Changing a minibinder against a Roadblock/LAMTOR2 domain protein

The target is a Roadblock/LAMTOR2 domain-containing protein from Hymenobacter: MPFSFLNRFSLRKITVGTTDDAGQAARTVLEQLLTELPEMLLACLVEVSSGRVLASYTTASALNPNQISLRYAKLLRQTDSALAARQIPGGPLTEMTLLLEDQLHLIRPLPTRGWYCFLAVRFADTNLGMASEILRRQTAQLQ
The starting minibinder, which serves as the first baseline, is: MSERLSDDDLEALREVEEEIFAELFADDDFEDFLDLLGLRDGDVEPEVTIVQNEQVHSLVINVRISRRRRR

A model of the two together, with the target as the first chain:
Amino acid sequence: MPFSFLNRFSLRKITVGTTDDAGQAARTVLEQLLTELPEMLLACLVEVSSGRVLASYTTASALNPNQISLRYAKLLRQTDSALAARQIPGGPLTEMTLLLEDQLHLIRPLPTRGWYCFLAVRFADTNLGMASEILRRQTAQLQ
Amino acid sequence: MSERLSDDDLEALREVEEEIFAELFADDDFEDFLDLLGLRDGDVEPEVTIVQNEQVHSLVINVRISRRRRR
């Protein structure tokens, strides 16, 4: 059965902001993430410079992809600036995690395209190590 | 042999942690951010830590937002 039929009348859906190659690459990452983390609450591919959502997977959760993506894009830009200003050795920023009461948020910069991938999951459904590795693997082509 | 951050580098990282903390938690938008995350009111204890993964020469930022239990 085609994958798209299962989502036709669901509150769970993938939304793509553009029809070009960038939108398709972002959609593919979300589809791959969904295969490995079917219980994920939210996932986005986001342009760091603008906070614009290239593609998102949403559920009935209360998380607003546009607002949270803008906030995390700003946070990443400010973090990159602060690290560069101090010339701290140790390599690039590769991951930001937010450990919340019952959720884990993962943010993985993809510097080649100027994007990041954001993933929200419940602790009941996964753990940091598994979620982090899945995110790294499924975004490796975009790095 | 892994590369280690100097004491001066570690102090600089602590300054970056403070900047991230201020952006997340001292901003006028902090209550809106907590709402956005689905967190309720009450005392929260935010923490920000930047660590180096020496094996792959990268930096990772860990943010913890936990609720202080009422007494």
The structures here are computed, and so are the verdicts on which mutant is the better binder; none of it is measured.

Binder residue D29, on the second helix, sits near the target's R71 but makes little contact with it. Is it true, as my colleague thinks, that the D29E mutant is predicted to bind the target more poorly than the baseline?

No, binding is predicted to be comparable, so the baseline stays. E29 does form a salt bridge with the target's R71, along with a backbone hydrogen bond. Both side chains are acidic, so the change mostly adds length, and the extra contact apparently buys little.

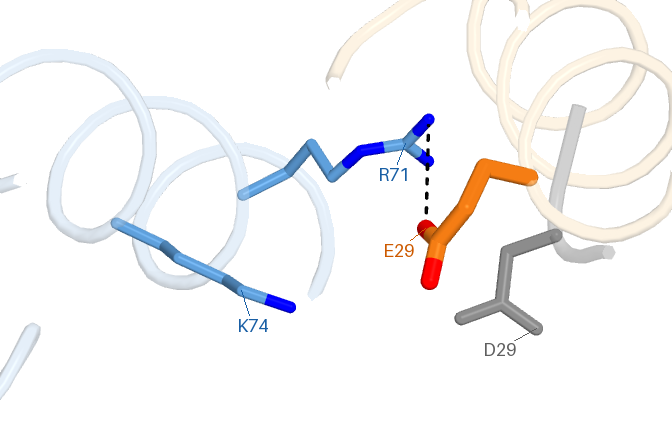
Close-up of D29E, with the old side chain in gray, the new one in orange and the target's R71 and K74 in blue. In every panel, a dashed line is a polar contact in that particular model; the text goes by what most predictions agree on, which may be fewer bonds.

In the binder, D9 on the first helix packs against the target's P89, and D27, in a loop, only grazes the target's R71 and K74. Is changing them together, D9T with D27Q, harmful or helpful?

Neither, apparently: the prediction is level, and the baseline is kept. T9 still packs against P89, while Q27 stays at the edge of K74. Neither acid had a firm charged partner on the target, which may be why losing both charges costs nothing visible.

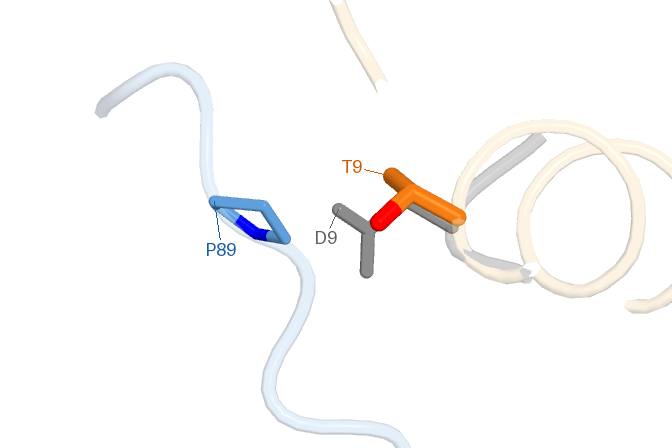
Close-up of D9T beside the target's P89.

Evaluate V63I plus R67E: better binder, worse binder, or equivalent? Both residues lie on the binder's second strand. V63 pairs with the target's T97 and L99 through the backbone and packs on L98; R67 forms a salt bridge with the target's E101.

Equivalent, by prediction, and the baseline does not move. I63 keeps the backbone pairing and also reaches the target's M96. E67 loses the salt bridge and places like charges near each other, which should be unfavorable. The larger side chain at 63 may offset that, but the paired test cannot show it.

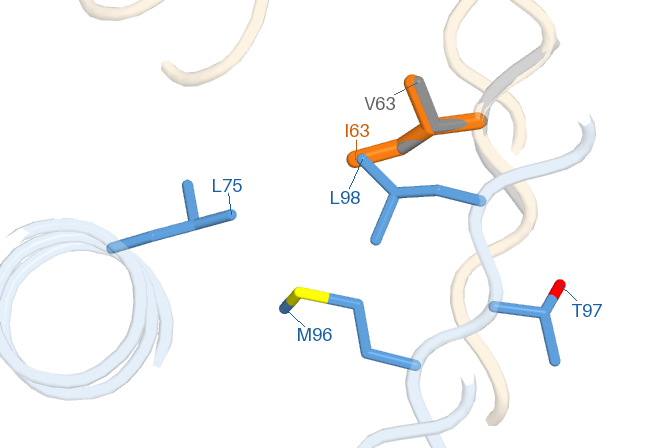
Close-up of V63I with the target's L75, M96, T97 and L98.

Back to binder position 29, where D29 barely meets the target's R71. Is D29N a neutral change as far as binding goes?

No, it's predicted to be beneficial, and the D29N mutant becomes the new baseline. N29 makes a backbone hydrogen bond to R71, but so did E29, which brought no gain, so that bond is not a sufficient explanation. What sets asparagine apart from both acids is its lack of charge; why that should help beside an arginine is not clear from the contacts.

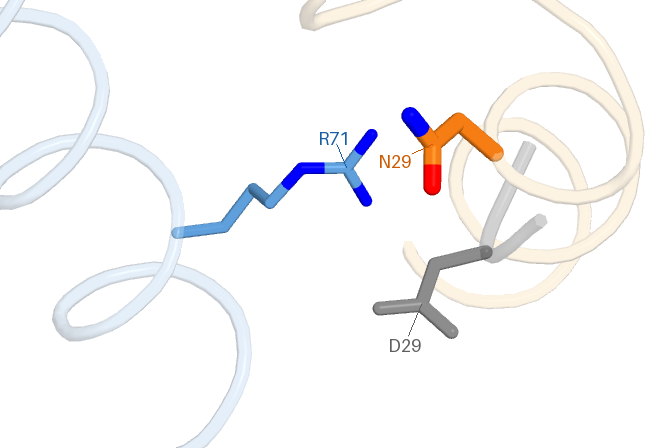
Close-up of D29N beside the target's R71.

V60, on the binder's second strand, packs against the target's E95. For binding to the target, is the V60E mutant an upgrade or a downgrade?

Neither; it is a predicted sideways move, and the baseline with N29 remains. E60 only skims the target's L93, T94 and E95. An acid near the acidic E95 looks like a poor match, yet no cost appears, so this position probably contributes little.

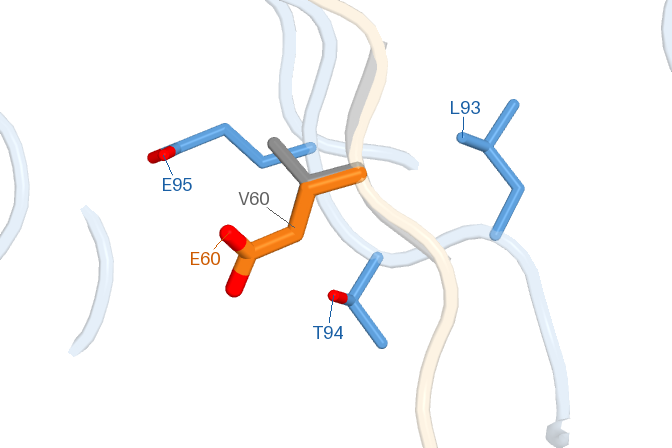
Close-up of V60E with the target's L93, T94 and E95.

Two more second-strand residues of the binder: I61 packs on the target's T79, L93 and M96 and pairs with E95 and T97 through the backbone, while R64 packs on L99. What does I61T together with R64V do to affinity for the target?

It lowers it a great deal, according to the prediction, and the baseline stands. V64 still packs on L99, and T61 keeps its backbone pairing but loses the side-chain packing. Threonine is smaller and more polar than isoleucine, which would suit a greasy pocket badly, though the two changes were not separated here.

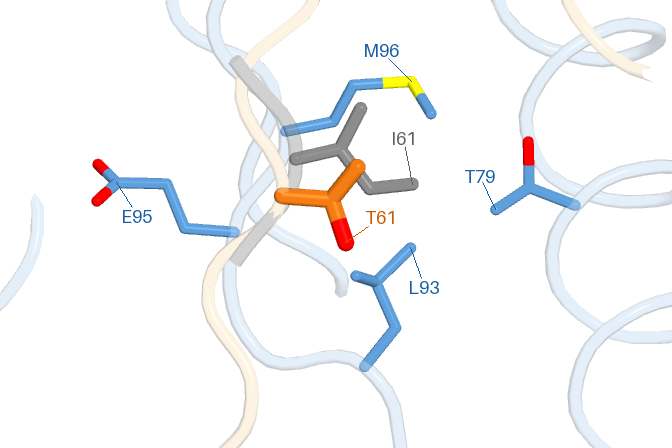
Close-up of I61T with the target's T79, L93, E95 and M96.

If a smaller residue is one way to alter I61, a bulky aromatic is another. E3, in a loop near the binder's start, has no steady contact with the target. Is my colleague right to expect weaker predicted binding than the baseline from the mutant that joins I61W with E3D?

Yes, your colleague is right, and the predicted loss is large; the baseline is unchanged. W61 shifts its packing to the target's M96 and L98 and keeps backbone pairing only with T97. Tryptophan is probably too big for the space isoleucine filled. D3 still touches nothing steadily.

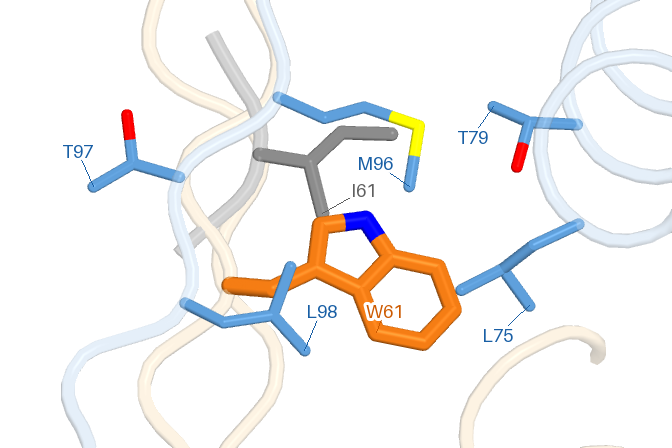
Close-up of I61W with the target's L75, T79, M96, T97 and L98.

The binder's V16, on the first helix, packs on the target's A82, L83 and R86, and the binder's R67 both packs on the target's E101 and forms a salt bridge with it. Is the pair V16I and R67K harmful or helpful?

Neither, apparently; the mutant is predicted to match the baseline, which stays. I16 packs on the same target residues. K67 still packs on E101 but without the salt bridge. Both changes keep the chemical character of the original, greasy for greasy and positive for positive, which fits the flat result.

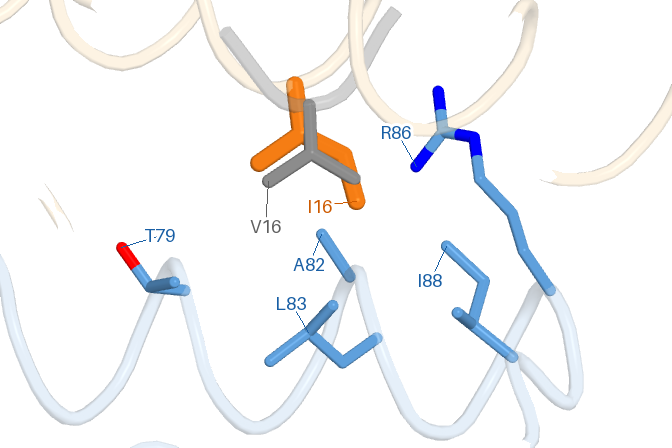
Close-up of V16I with the target's T79, A82, L83, R86 and I88.

Evaluate L59I plus R64K: better binder, worse binder, or equivalent? On the binder's second strand, L59 packs on the target's L83 and G90 and pairs with P92 and T94 through the backbone. R64 packs on L99.

Worse binder, by prediction, so the baseline holds. I59 keeps the backbone pairing and the contact with G90 but no longer packs on L83; K64 still packs on L99. Isoleucine is as greasy as leucine but branches differently, so shape may be the trouble at 59, if that is the change responsible.

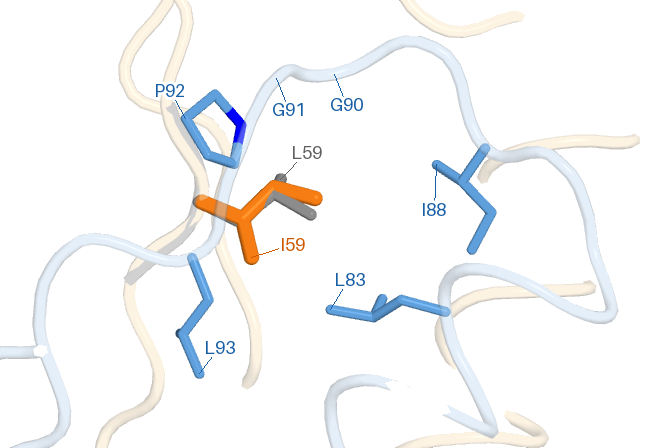
Close-up of L59I with the target's L83, I88, G90, G91, P92 and L93.

D32, on the binder's second helix, comes only lightly near the target's R71. Is D32E a neutral change as far as binding goes?

Yes, it is predicted to be neutral, and the baseline is kept. E32 has the same charge and a longer reach, but it too makes only light contact with R71. With so little contact before or after, there is little for the change to alter.

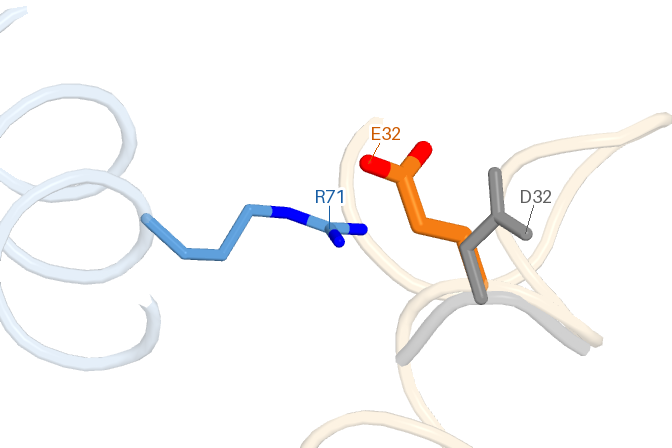
Close-up of D32E beside the target's R71.

N62, on the binder's second strand, makes a hydrogen bond to the target's T97. For binding to the target, is the N62Y mutant an upgrade or a downgrade?

Neither; the two are predicted to be on a par, and the baseline stays. Y62 gives up the hydrogen bond and packs on T97 instead. The larger aromatic surface may make up for the lost polar contact.

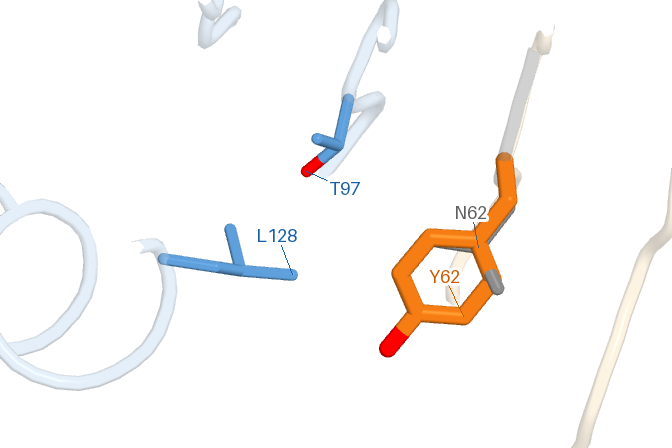
Close-up of N62Y with the target's T97 and L128.

The side chain of H57, on the same strand of the binder, hydrogen-bonds to the backbone of the target's P89 and packs on G90 and G91. What does H57N do to affinity for the target?

It leaves it unchanged, as far as the prediction can tell, and the baseline does not change either. The shorter N57 only brushes P89, G90, G91 and P92. Losing those contacts without a penalty suggests they matter little to the predicted binding.

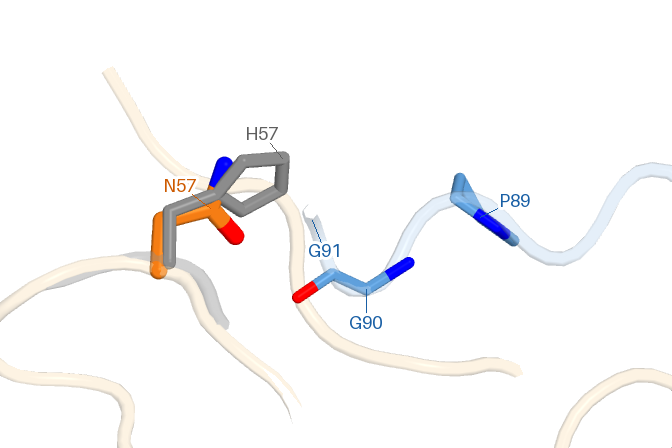
Close-up of H57N with the target's P89, G90 and G91.

On the binder's helices, A12 packs on the target's R86 and I88, and F33 packs on R71, Y72 and L98. Would you agree with my colleague that the mutant with A12Q and F33W is a poorer binder than the baseline, by prediction?

Yes, a loss is predicted, and the baseline remains. Q12 keeps its contacts, while W33 holds R71 and Y72 but drops L98. The binder's E23 also loses its hydrogen bond and salt bridge with R71. Tryptophan's extra bulk may disturb this corner, though the polar Q12 could share the blame.

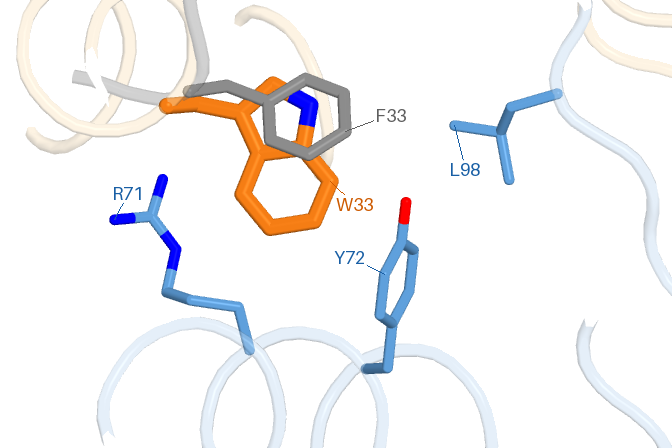
Close-up of F33W with the target's R71, Y72 and L98.

In the baseline, the binder's D9 packs on the target's P89, and L59 packs on L83 and G90. Is D9L combined with L59Q harmful or helpful?

Harmful, apparently, and by a wide predicted margin; the baseline stands. L9 packs on I88 as well as P89. Q59 packs on L83 and L93 and gains a side-chain hydrogen bond to the backbone of P89. Even so, putting a polar side chain among greasy neighbors is a likely cost, though the pair was tested only together.

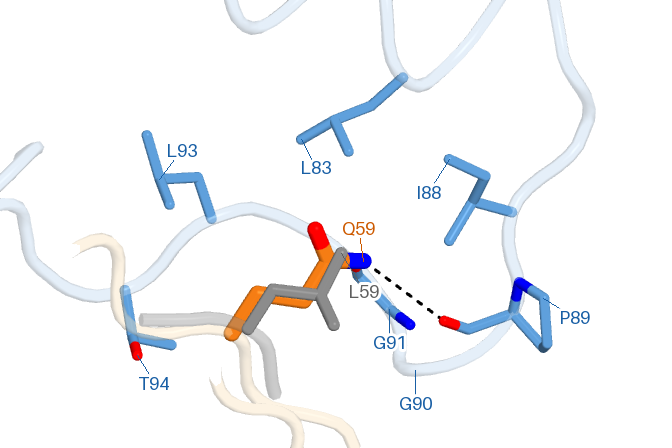
Close-up of L59Q with the target's L83, I88, P89, G90, G91, L93 and T94.

Evaluate E3D on its own: better binder, worse binder, or equivalent? The binder's E3 has no steady partner on the target.

Equivalent, by prediction, with the baseline kept. D3 only brushes P89 and carries the same charge. This makes I61W the likely source of the large loss seen when the two were combined. N29 also loses its backbone hydrogen bond to R71 here at no predicted cost, another sign that this bond is not the key to D29N.

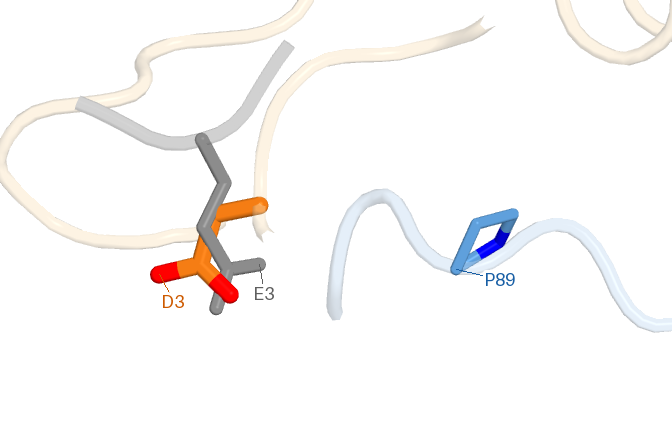
Close-up of E3D beside the target's P89.

Is R64K, taken alone, a neutral change as far as binding goes? The binder's R64 packs on the target's L99.

Yes, neutral by prediction, and the baseline stays. K64 packs on L99 too, and the positive charge is retained. That points to L59I as the probable cause of the earlier loss in which R64K took part.

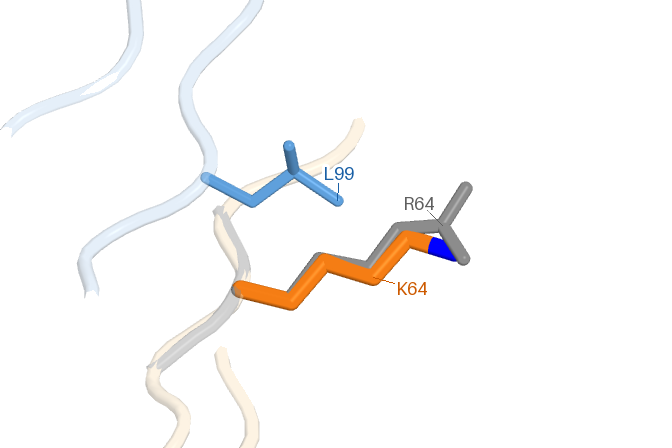
Close-up of R64K beside the target's L99.

The binder's N62 hydrogen-bonds to the target's T97. For binding to the target, is the N62D mutant an upgrade or a downgrade?

Neither; it is predicted to be a sideways move, and the baseline is unchanged. D62 is close in size to asparagine and keeps the hydrogen bond to T97, so the added negative charge seems to matter little here.

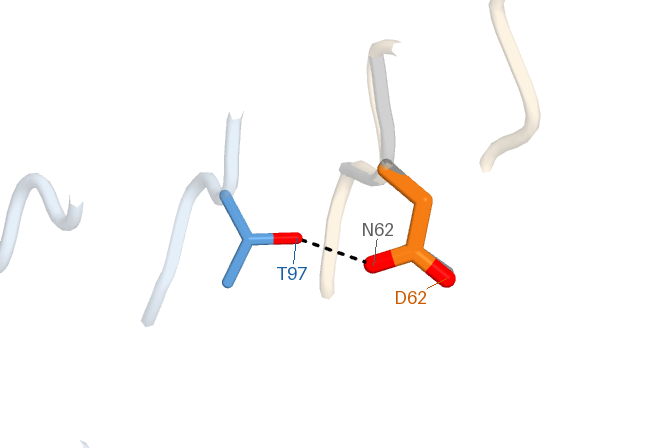
Close-up of N62D beside the target's T97.

The binder's I61 packs on the target's T79, L93 and M96, while V56, in a loop, has no steady contact. What does V56T together with I61L do to affinity for the target?

It raises it, according to the prediction, and this mutant becomes the new baseline. L61 packs on L75, L93 and M96 and keeps the backbone pairing with E95 and T97. Leucine is the same size as isoleucine but differently branched, and may fit this pocket better. T56 still touches nothing steadily, so position 61 is the likelier source, though the changes were not tested apart.

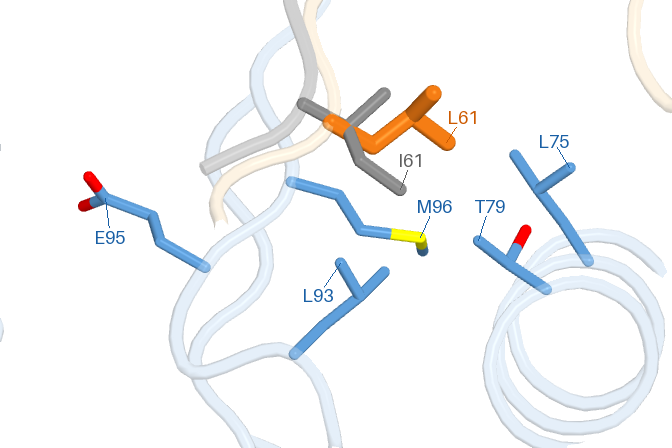
Close-up of I61L with the target's L75, T79, L93, E95 and M96.

With T56 and L61 now in the baseline, the binder's A12 packs on the target's R86 and I88, and N62 only lightly meets T97. Is the mutant with A12L and N62Y predicted to be the weaker binder, as my colleague believes?

No, binding is predicted to be comparable, and the baseline keeps its place. L12 packs on the same residues as A12, and Y62 packs on T97. The added greasy surface brings no visible gain, perhaps because the smaller alanine already suffices.

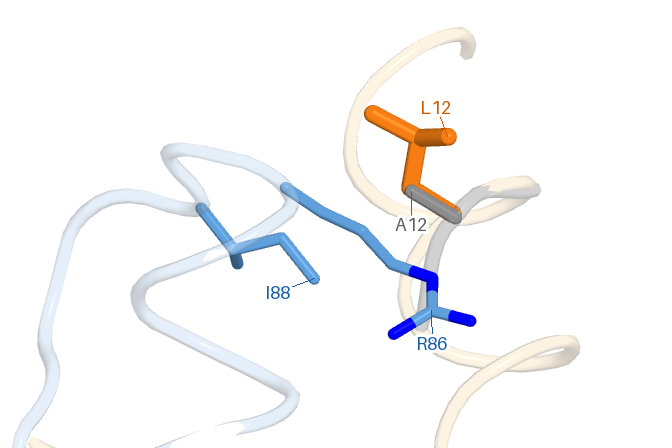
Close-up of A12L with the target's R86 and I88.

Which design is best overall? It is the one carrying D29N, V56T and I61L, predicted to be far better than the starting design: MSERLSDDDLEALREVEEEIFAELFADDNFEDFLDLLGLRDGDVEPEVTIVQNEQTHSLVLNVRISRRRRR

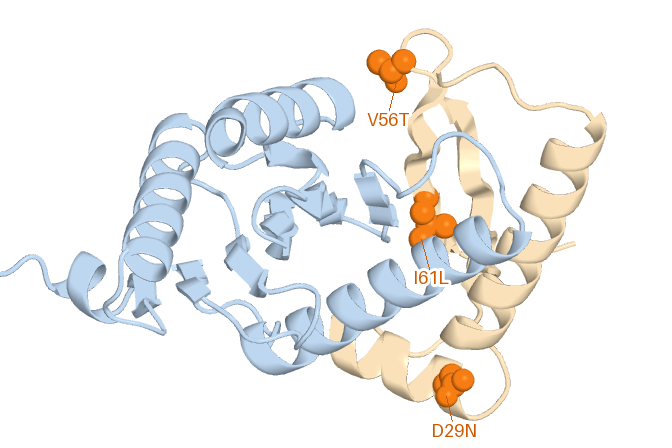
The whole final complex, with the target in pale blue, the binder in pale orange and the side chains that differ from the start as orange spheres.

What, then, does this target want from a binder? The predictions favor a greasy, mid-sized side chain at binder position 61, facing the target's L93 and M96. Leucine looks best and isoleucine serves, whereas tryptophan is probably too large and threonine probably too small and polar. At 59, beside L83 and G90, they favor leucine; isoleucine and glutamine both came with losses, though each had a companion change.

At 33, phenylalanine against R71, Y72 and L98 is the safer choice, since tryptophan appeared only in a losing pair. At 29, near R71, asparagine is preferred to either acid, for reasons the contacts leave open.

Elsewhere there is more freedom. Positions 3, 32, 57, 60, 62 and 64 each accept at least one change made alone, with no predicted cost. At 9, 12, 16, 63 and 67, some substitutions pass in pairs, which is weaker evidence. The binder's E15 and E19, which form salt bridges with the target's R86, were never changed, so their worth remains untested. The main things to avoid are polar or oversized side chains in the greasy center of the second strand, and the assumption that every added contact makes for a better predicted binder.